Swapping residues in a minibinder against an ABM domain protein

The target, an ABM domain-containing protein from a Gammaproteobacteria bacterium: MPEEDNLVAHFCTYKRWQLRDRDNLEALRKLVAEEIVPRYAILPGCQKLSLELIDESDAVLTIQVWDDRTTWETVLQSEAYARWFREYQPILELWDELAIFVDEWTADALGIDPPGQSD

The starting binder, 81 residues long: MSRKELVRKMARLFLRHNMGEGSSSFDEEEQEELMEQFREFVRELLERADDEDEEELYRLMGKHQVRMMKLKRKLRRRRRQ

A model of the two together, with the target as the first chain:
């Protein structure tokens, strides 16, 4: 589809978490790198999952980048996602031991590349 | 694990990963709307617990994750009018 004709380039979801203990940061980082990122990578339309430590805090941000909002909504309601989630549930249990959910939101990532610029 | 135990675990994980125990940007009335949506998820799980295969219960998780996010978006838009 050639009609990325509006301002939106892709869709992002954000969750903010409070570490139950600051010492949990390394365990959380390893869980994301070794278990979570590889599992999300097989979901159709999921471009990226990242983990960020919020400056001078015991809080982290998880960020998912998806092709678009419709893809995200469709994939989460699919049978393939249900099978995927059943296998993913033990990872959520480990996560729950390390961090507490605070907040979540979504955003459309706006296209900001100037026309005609290239490497 | 029994089917009832699975449903309780699903509900607990949903609550803890989508509703939270920490601070929230939603006021008390908005939180009650979110909680009612969560109760609908739990009711659907319980209605189907004995009759559906496990995969269908996990489909309800995904459906309600999307519905919860849509409700949060709606509530945030209402405040900005």
């Amino acid at each position: 589809m050639p009609e990325e004709d509006n301002l939106v380039a892709h869709f992002c979801t954000y969750k903010r978490w409070q570490l139950r203990d600051r010492d949990n940061l390394e365990a959380l980082r390893k869980l994301v790198a070794e278990e979570i990122v590889p599992r999300y990578a097989i979901l159709p339309g999921c471009q990226k999952l990242s983990l960020e430590l919020i400056d001078e805090s015991d809080a982290v941000l998880t960020i998912q980048v998806w092709d678009d909002r419709t893809t995200w909504e469709t994939v989460l309601q699919s049978e393939a996602y249900a099978r995927w989630f059943r296998e993913y549930q033990p990872i959520l249990e480990l996560w729950d031991e390390l961090a507490i959910f605070v907040d979540e939101w979504t955003a459309d990532a706006l296209g900001i590349d100037p026309p005609g610029q290239s490497d | 694990m029994s089917r009832k135990e699975l449903v309780r675990k699903m509900a607990r994980l949903f609550l803890r990963h989508n509703m939270g125990e920490g601070s929230s940007s939603f006021d008390e009335e908005e939180q009650e709307e979110l909680m009612e949506q969560f109760r609908e998820f739990v009711r659907e799980l319980l209605e189907r617990a004995d009759d559906e295969d496990e995969e269908e219960l996990y489909r309800l998780m995904g459906k309600h994750q999307v519905r919860m996010m849509k409700l949060k978006r709606k509530l945030r838009r209402r405040r900005r009018q």

The site spans target helices from Arg69 to Asp96 and strands around Lys15 and Glu104, mixing aromatic side chains with many charged ones. The binder meets it with its first and third helices. Every structure and outcome here is a computed best guess, and nothing has been measured.

Swaps are always in the binder, and their contact partners are the target's. Each variant is built on and compared with the reference, meaning the best design so far.

1. Arg16 to Pro and Glu55 to Lys. Arg16, in the first helix, forms a salt bridge with target Asp96, and Glu55, in the third, with Arg83. With these swaps, the binder may well bind much less avidly, going by the prediction. Lys55 pairs with Glu79 instead, Pro16 loses its bridge, and binder His17 loses its hydrogen bonds. Proline plausibly distorts the helix, though the charge reversal could also contribute.

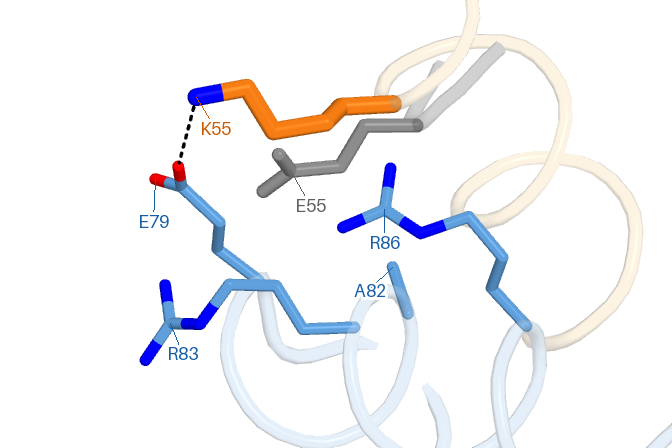
Glu55 to Lys near target Glu79 and Arg83, with the old side chain gray, the new one orange and target residues blue. These views use one predicted model apiece and draw its polar contacts as dashes; some don't hold up in repeat predictions, and the text doesn't count them.

2. Glu21 to Leu, Arg59 to Asn and Met69 to Ala. Loop residue Glu21 has no lasting contact. In the third helix, Arg59 bridges to target Glu79, and Met69 lies against Trp72, Glu104 and Thr106. Predicted affinity is similar to the reference's. Asn59 hydrogen-bonds to the Gln77 backbone and Ala69 keeps only Trp72, so the lost contacts appear dispensable or compensated.

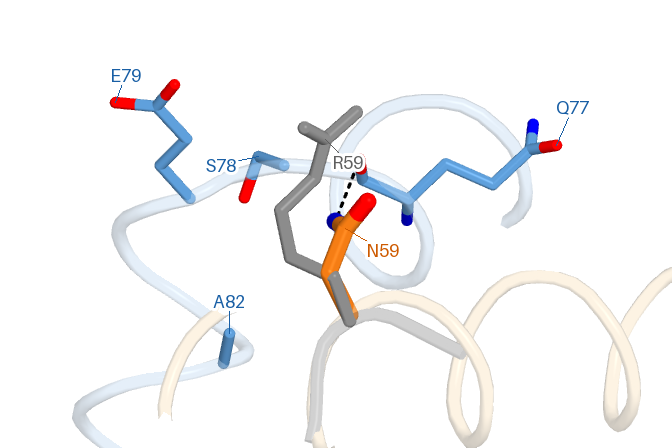
Arg59 to Asn, with target Gln77, Ser78, Glu79 and Ala82.

3. Ser2 to Thr and Lys72 to His. Ser2 is off the interface, while Lys72, in the third helix, bridges to target Glu104. If I had to sum up the prediction in a word, it'd be better. His72 hydrogen-bonds to Glu104, binder Met69 gains contacts with Thr13 and the Glu104 backbone, and binder Asn18 reaches Lys15. Closer seating against the strands is a likely reason, though Thr2 could help indirectly. Both swaps enter the reference.

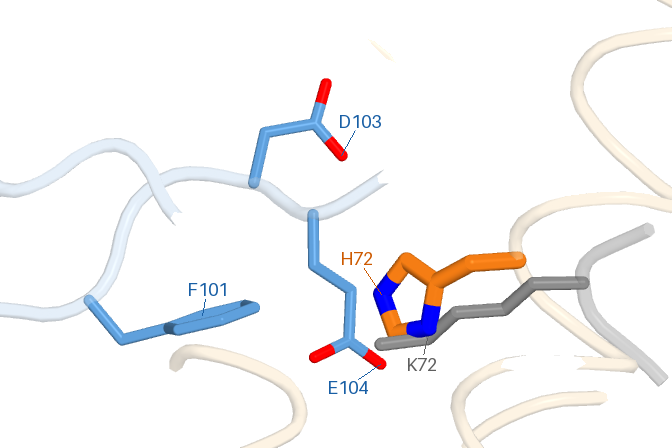
Lys72 to His, with target Phe101, Asp103 and Glu104.

4. Val66 to Arg, Met69 to Phe and His72 to Arg. Val66 rests on target Trp72, Glu73 and Leu76, Met69 spans Trp72 and the strands, and His72 bonds to Glu104. The modelled binder may well hold on just as before. Arg66 hydrogen-bonds to Gln77, Phe69 adds Lys15, and Arg72 bridges to Asp103 and Glu104. Binder Lys70 loses Glu73, however, so gains and losses may cancel.

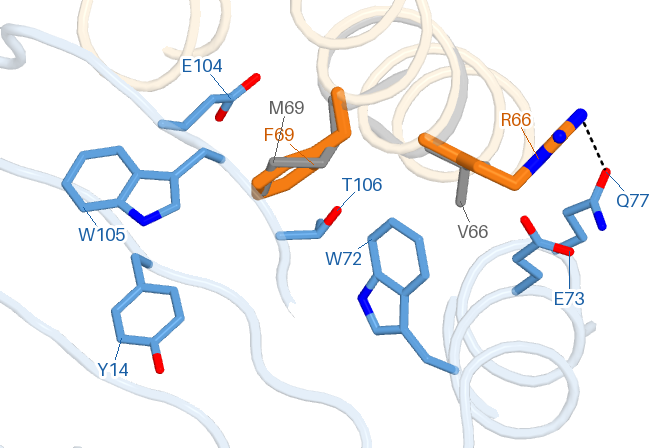
Met69 to Phe and Val66 to Arg, with target Trp72, Glu73, Gln77 and Glu104.

5. Lys70 to Glu, His72 to Tyr and Arg73 to Gln. Lys70 pairs with target Glu73, His72 bonds to Glu104, and Arg73 sits near the like-charged Arg69. Against the reference, computed affinity is about level. Glu70 now faces another acid, Tyr72 covers Phe101, Asp103 and Glu104, and Gln73 bonds to the Thr106 backbone. One repulsion seems to have been traded for another.

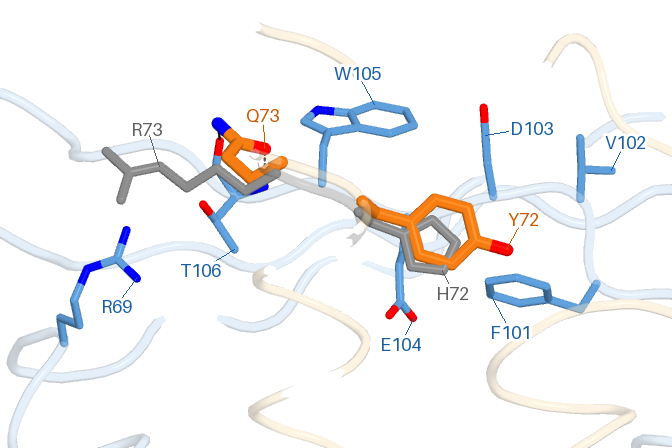
His72 to Tyr and Arg73 to Gln, with target Arg69, Phe101, Glu104 and Thr106.

6. Gly20 to Trp, Gly62 to Met and Lys70 to Tyr. Gly20, in the loop, grazes target Phe101. Gly62, in the third helix, skims Leu76, Gln77 and Tyr81, and Lys70 pairs with Glu73. My short summary of the prediction is much worse. Trp20 finds little to touch, Tyr70 hydrogen-bonds to Arg69 and Glu73, and Met62 presses on Tyr81 and Phe85. Binder Gln65 loses its bond to Tyr81, so crowding at 62 is one suspect.

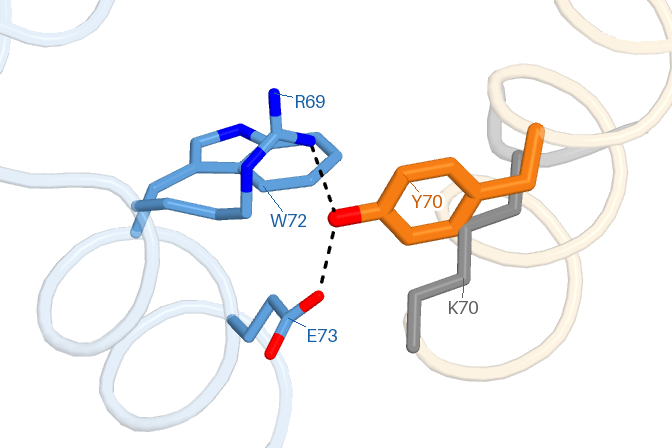
Lys70 to Tyr, with target Arg69, Trp72 and Glu73.

7. His17 to Leu, Tyr58 to Asp and Gln65 to Val. His17, in the first helix, nestles among target Trp17, Leu92 and Trp95, with backbone-mediated hydrogen bonds to Lys15 and Leu92. In the third helix, Tyr58 covers Ala82, Phe85 and Arg86, and Gln65 bonds to Tyr81. This binder is expected to bind far less avidly. It has no reliable placement on the target, hence no new contacts to read. Removing the rings and hydrogen-bonding groups together is presumably too much.

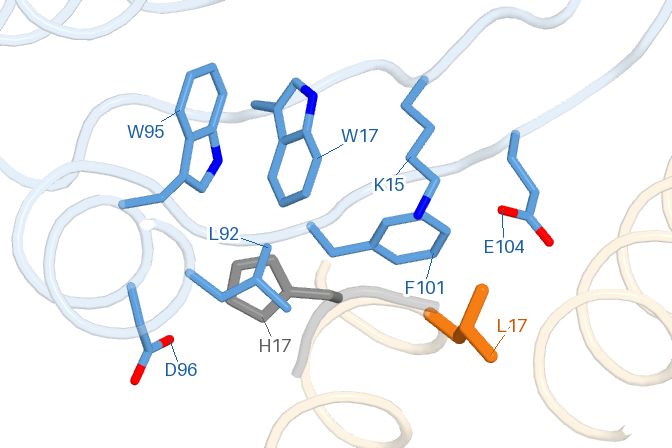
His17 to Leu, overlaid on the earlier pose, with target Lys15, Trp17, Leu92 and Trp95.

8. Tyr58 to Arg, Met61 to Ala and Arg76 to Lys. Tyr58 and Met61 both lean on target Phe85, while Arg76, late in the third helix, contacts Asp103, Glu104 and Trp105. Predicted affinity is far below the reference's. Again the complex cannot be placed with confidence. Stripping the cover from Phe85 and putting a positive charge near Arg86 could explain it, but no swap is isolated.

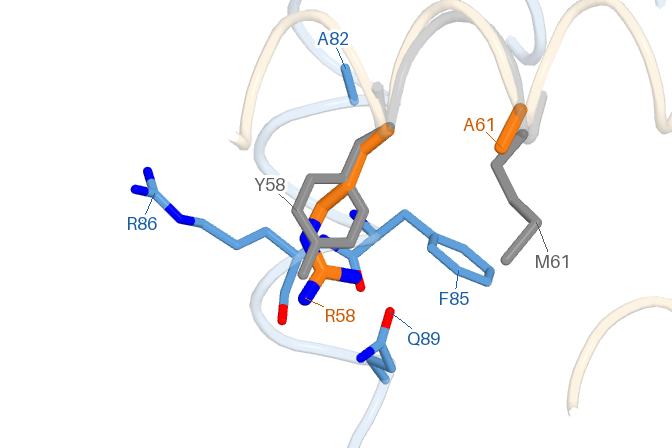
Tyr58 to Arg and Met61 to Ala, overlaid on the earlier pose, with target Ala82, Phe85, Arg86 and Gln89.

9. His17 to Tyr, Phe26 to Tyr and Arg59 to Glu. His17 occupies the pocket by target Trp17, Leu92 and Trp95, loop residue Phe26 brushes Asp103, and Arg59 touches Ala82. In brief, the forecast is much worse. Tyr17 reaches Tyr40 but gives up Trp95 and the bond to Leu92's backbone. Tyr26 rests on Asp103, and Glu59 sits by the like-charged Glu79. Both pocket fit and repulsion could be responsible.

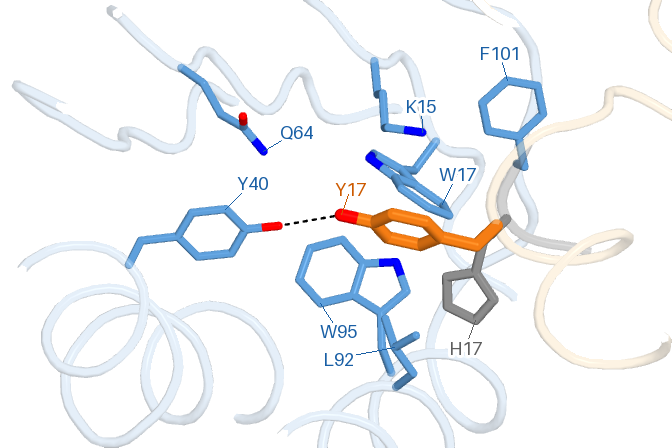
His17 to Tyr, with target Lys15, Trp17, Tyr40, Leu92 and Trp95.

10. Met61 to Phe and Gly62 to Tyr. Met61 touches target Phe85, and Gly62 passes lightly over Leu76, Gln77 and Tyr81. With these swaps, the modelled binder may well grip much more weakly. Phe61 adds Leu92, and Tyr62 contacts Leu76, Ser78, Tyr81, Ala82 and Phe85. Yet binder His17 and Asn18 lose their bonds to Lys15, and Glu55 its salt bridge. The added bulk probably levers the binder out of position.

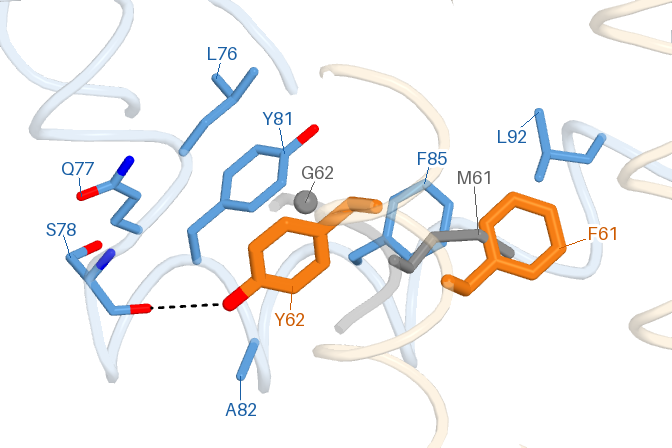
Gly62 to Tyr and Met61 to Phe, with target Leu76, Tyr81, Phe85 and Leu92.

11. Glu56 to Arg and Met69 to Gly. Glu56, in the third helix, has no consistent partner, while Met69 touches target Thr13, Trp72 and Glu104 through Thr106. Computed affinity is lower than the reference's. Arg56 finds no partner, Gly69 only brushes Glu104, and binder Val66, Lys70 and His72 each lose a contact. Since alanine is tolerated at 69 in variant 2, glycine may be loosening the helix as well as abandoning Trp72.

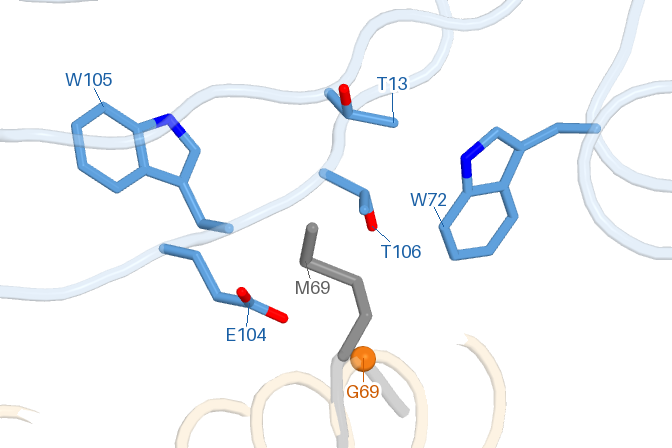
Met69 to Gly, with target Thr13, Trp72, Glu104, Trp105 and Thr106.

12. Glu55 to Arg, Val66 to Glu and Arg79 to Ala. Glu55 pairs with target Arg83, Val66 sits on Trp72, Glu73 and Leu76, and Arg79, near the binder's end, is free. I'd sum up the prediction as far worse. Arg55 switches to Glu79, as lysine does in variant 1. Glu66 bonds to Gln77 but leaves Leu76 and crowds Glu73 with a like charge. Either change could be costly, while Ala79 remains out of contact.

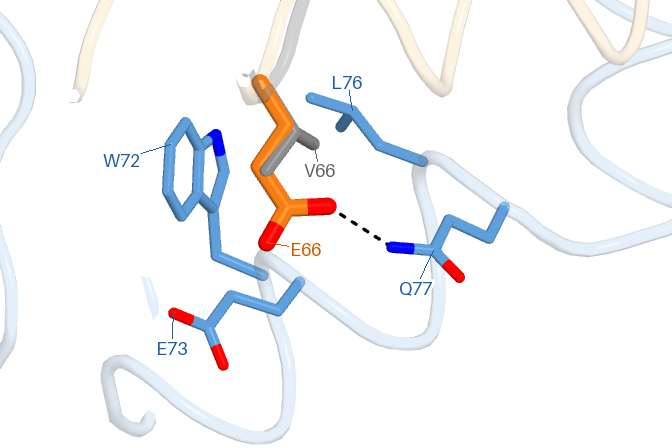
Val66 to Glu, with target Trp72, Glu73, Leu76 and Gln77.

13. His17 to Tyr and Phe26 to Gln. His17 sits against target Trp17, Leu92 and Trp95, and Phe26 just reaches Asp103. The binder is expected to bind much less avidly. Gln26 loses contact, and Tyr17 again lacks Trp95 and the Leu92 backbone bond. This repeats variant 9 without the acid at 59, pointing toward a pocket that suits histidine's smaller ring, although both variants also replace Phe26.

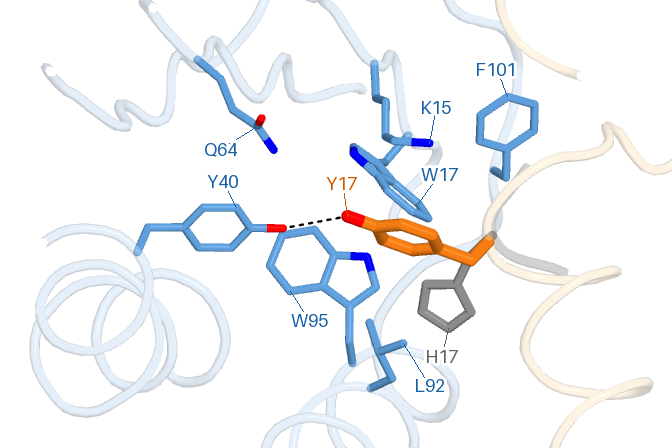
His17 to Tyr, with target Lys15, Trp17, Leu92, Trp95 and Phe101.

14. Met19 to Leu and Met61 to Glu. Met19, in the loop, grazes target Phe101, and Met61 lies on Phe85. Predicted affinity stays close to the reference's. Both new residues keep those contacts. Glutamate's methylene groups can apparently stand in for methionine against the ring.

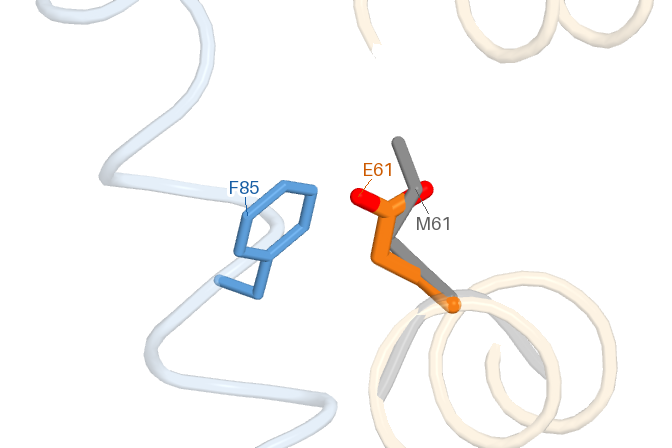
Met61 to Glu, with target Phe85.

15. Leu13 to Lys and Lys70 to Arg. Leu13, in the first helix, rests on target Gln89, Leu92 and Glu93, and Lys70 pairs with Glu73. In a word, the prediction is worse. Arg70 keeps the salt bridge. Lys13 bonds to Gln89 and Glu93 but leaves Leu92, and binder His17 trades its bond to Leu92's backbone for one to Asp96. The long lysine may be shifting the first helix.

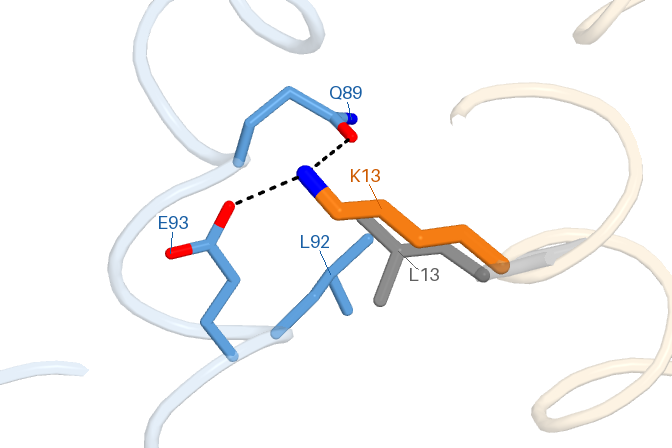
Leu13 to Lys, with target Gln89, Leu92 and Glu93.

16. Lys9 to Arg, Leu13 to Asn and Glu21 to Gly. Lys9, in the first helix, bridges to target Glu93, Leu13 touches Gln89, Leu92 and Glu93, and Glu21 has no regular partner. With these swaps, the modelled binder may well bind more avidly. Arg9 keeps the bridge, Gly21 grazes Phe101, and Asn13 hydrogen-bonds to Gln89 and Glu93 while staying against Leu92. Binder Arg59 and Gln65 also gain contacts. A compact polar residue seems to suit 13, though the credit cannot be divided. All three swaps enter the reference.

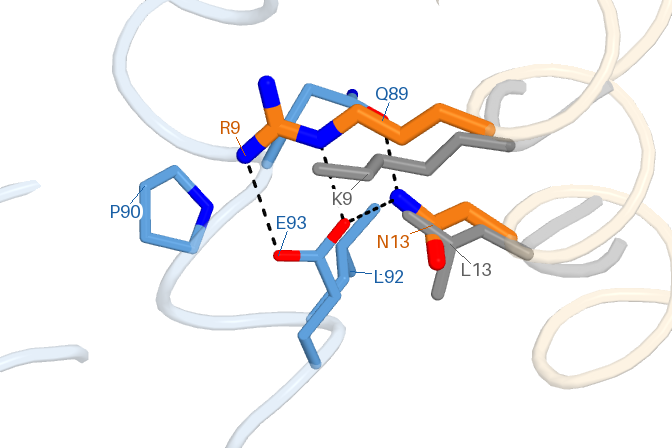
Leu13 to Asn and Lys9 to Arg, with target Gln89, Pro90, Leu92 and Glu93.

17. Met19 to Val and Arg59 to Lys. Met19 skims target Phe101, and Arg59 bonds to Glu79 and the Gln77 backbone. Computed affinity matches the new reference fairly closely. Val19 stays peripheral, and Lys59 keeps the salt bridge while touching Gln77 without the hydrogen bond. Both swaps are chemically conservative, which probably explains the result.

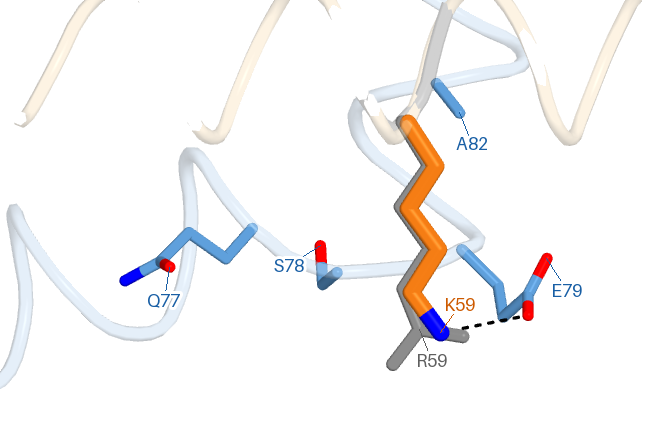
Arg59 to Lys, with target Gln77, Ser78, Glu79 and Ala82.

18. Ser25 to Pro, Lys63 to Ile and Met69 to Ala. Loop residue Ser25 is free, Lys63 in the third helix brushes target Leu76 and Gln77, and Met69 spans Trp72 and the strands. My word for this prediction is neutral. Ala69 again keeps only Trp72, and binder His72 loses its bond to Glu104. Pro25 settles on Val102 and Asp103, and Ile63 on Gln77, perhaps making up the difference.

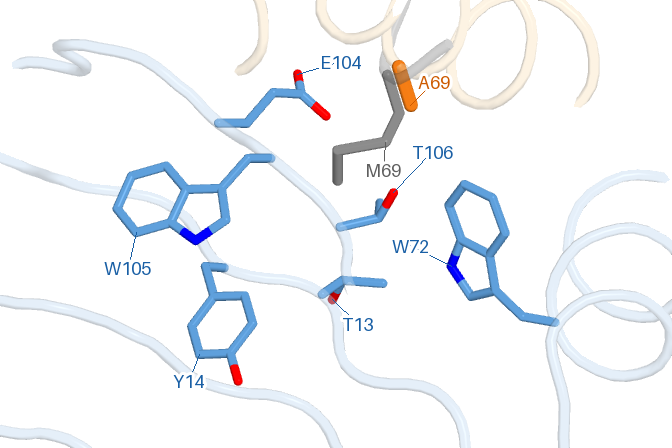
Met69 to Ala, with target Thr13, Trp72, Glu104 and Thr106.

The best design overall is variant 16, predicted to bind better than the start and with a confidently modelled interface. It carries Ser2 to Thr, Lys9 to Arg, Leu13 to Asn, Glu21 to Gly and Lys72 to His: MTRKELVRRMARNFLRHNMGGGSSSFDEEEQEELMEQFREFVRELLERADDEDEEELYRLMGKHQVRMMKLHRKLRRRRRQ

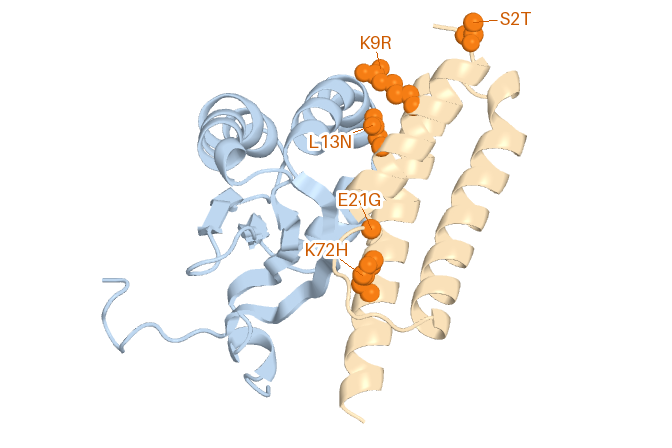
The final complex, with the target pale blue, the binder pale orange and side chains that differ from the start as orange spheres.

So what does this target want? Every variant combines swaps, so single positions remain inferences. On the binder's first helix, the predictions favor histidine at 17 in the pocket of target Trp17, Leu92 and Trp95, a short hydrogen-bonding residue at 13, and positive charges at 9 and 16 facing Glu93 and Asp96. On the third helix, they favor tyrosine at 58 over Phe85, glycine at 62, and glutamate at 55 near Arg83. Histidine suits 72 beside Glu104, with arginine and tyrosine also tolerated. Position 69 accepts alanine through phenylalanine provided it still reaches Trp72, and 61 accepts methionine or glutamate.

The predictions argue against bulk at 62, replacing His17 or Tyr58, a positive charge at 55, lysine at 13, acids at 59 or 66, and helix-weakening proline at 16 or glycine at 69. Above all, they disfavor new contacts that come at the cost of the hydrogen bonds around binder His17.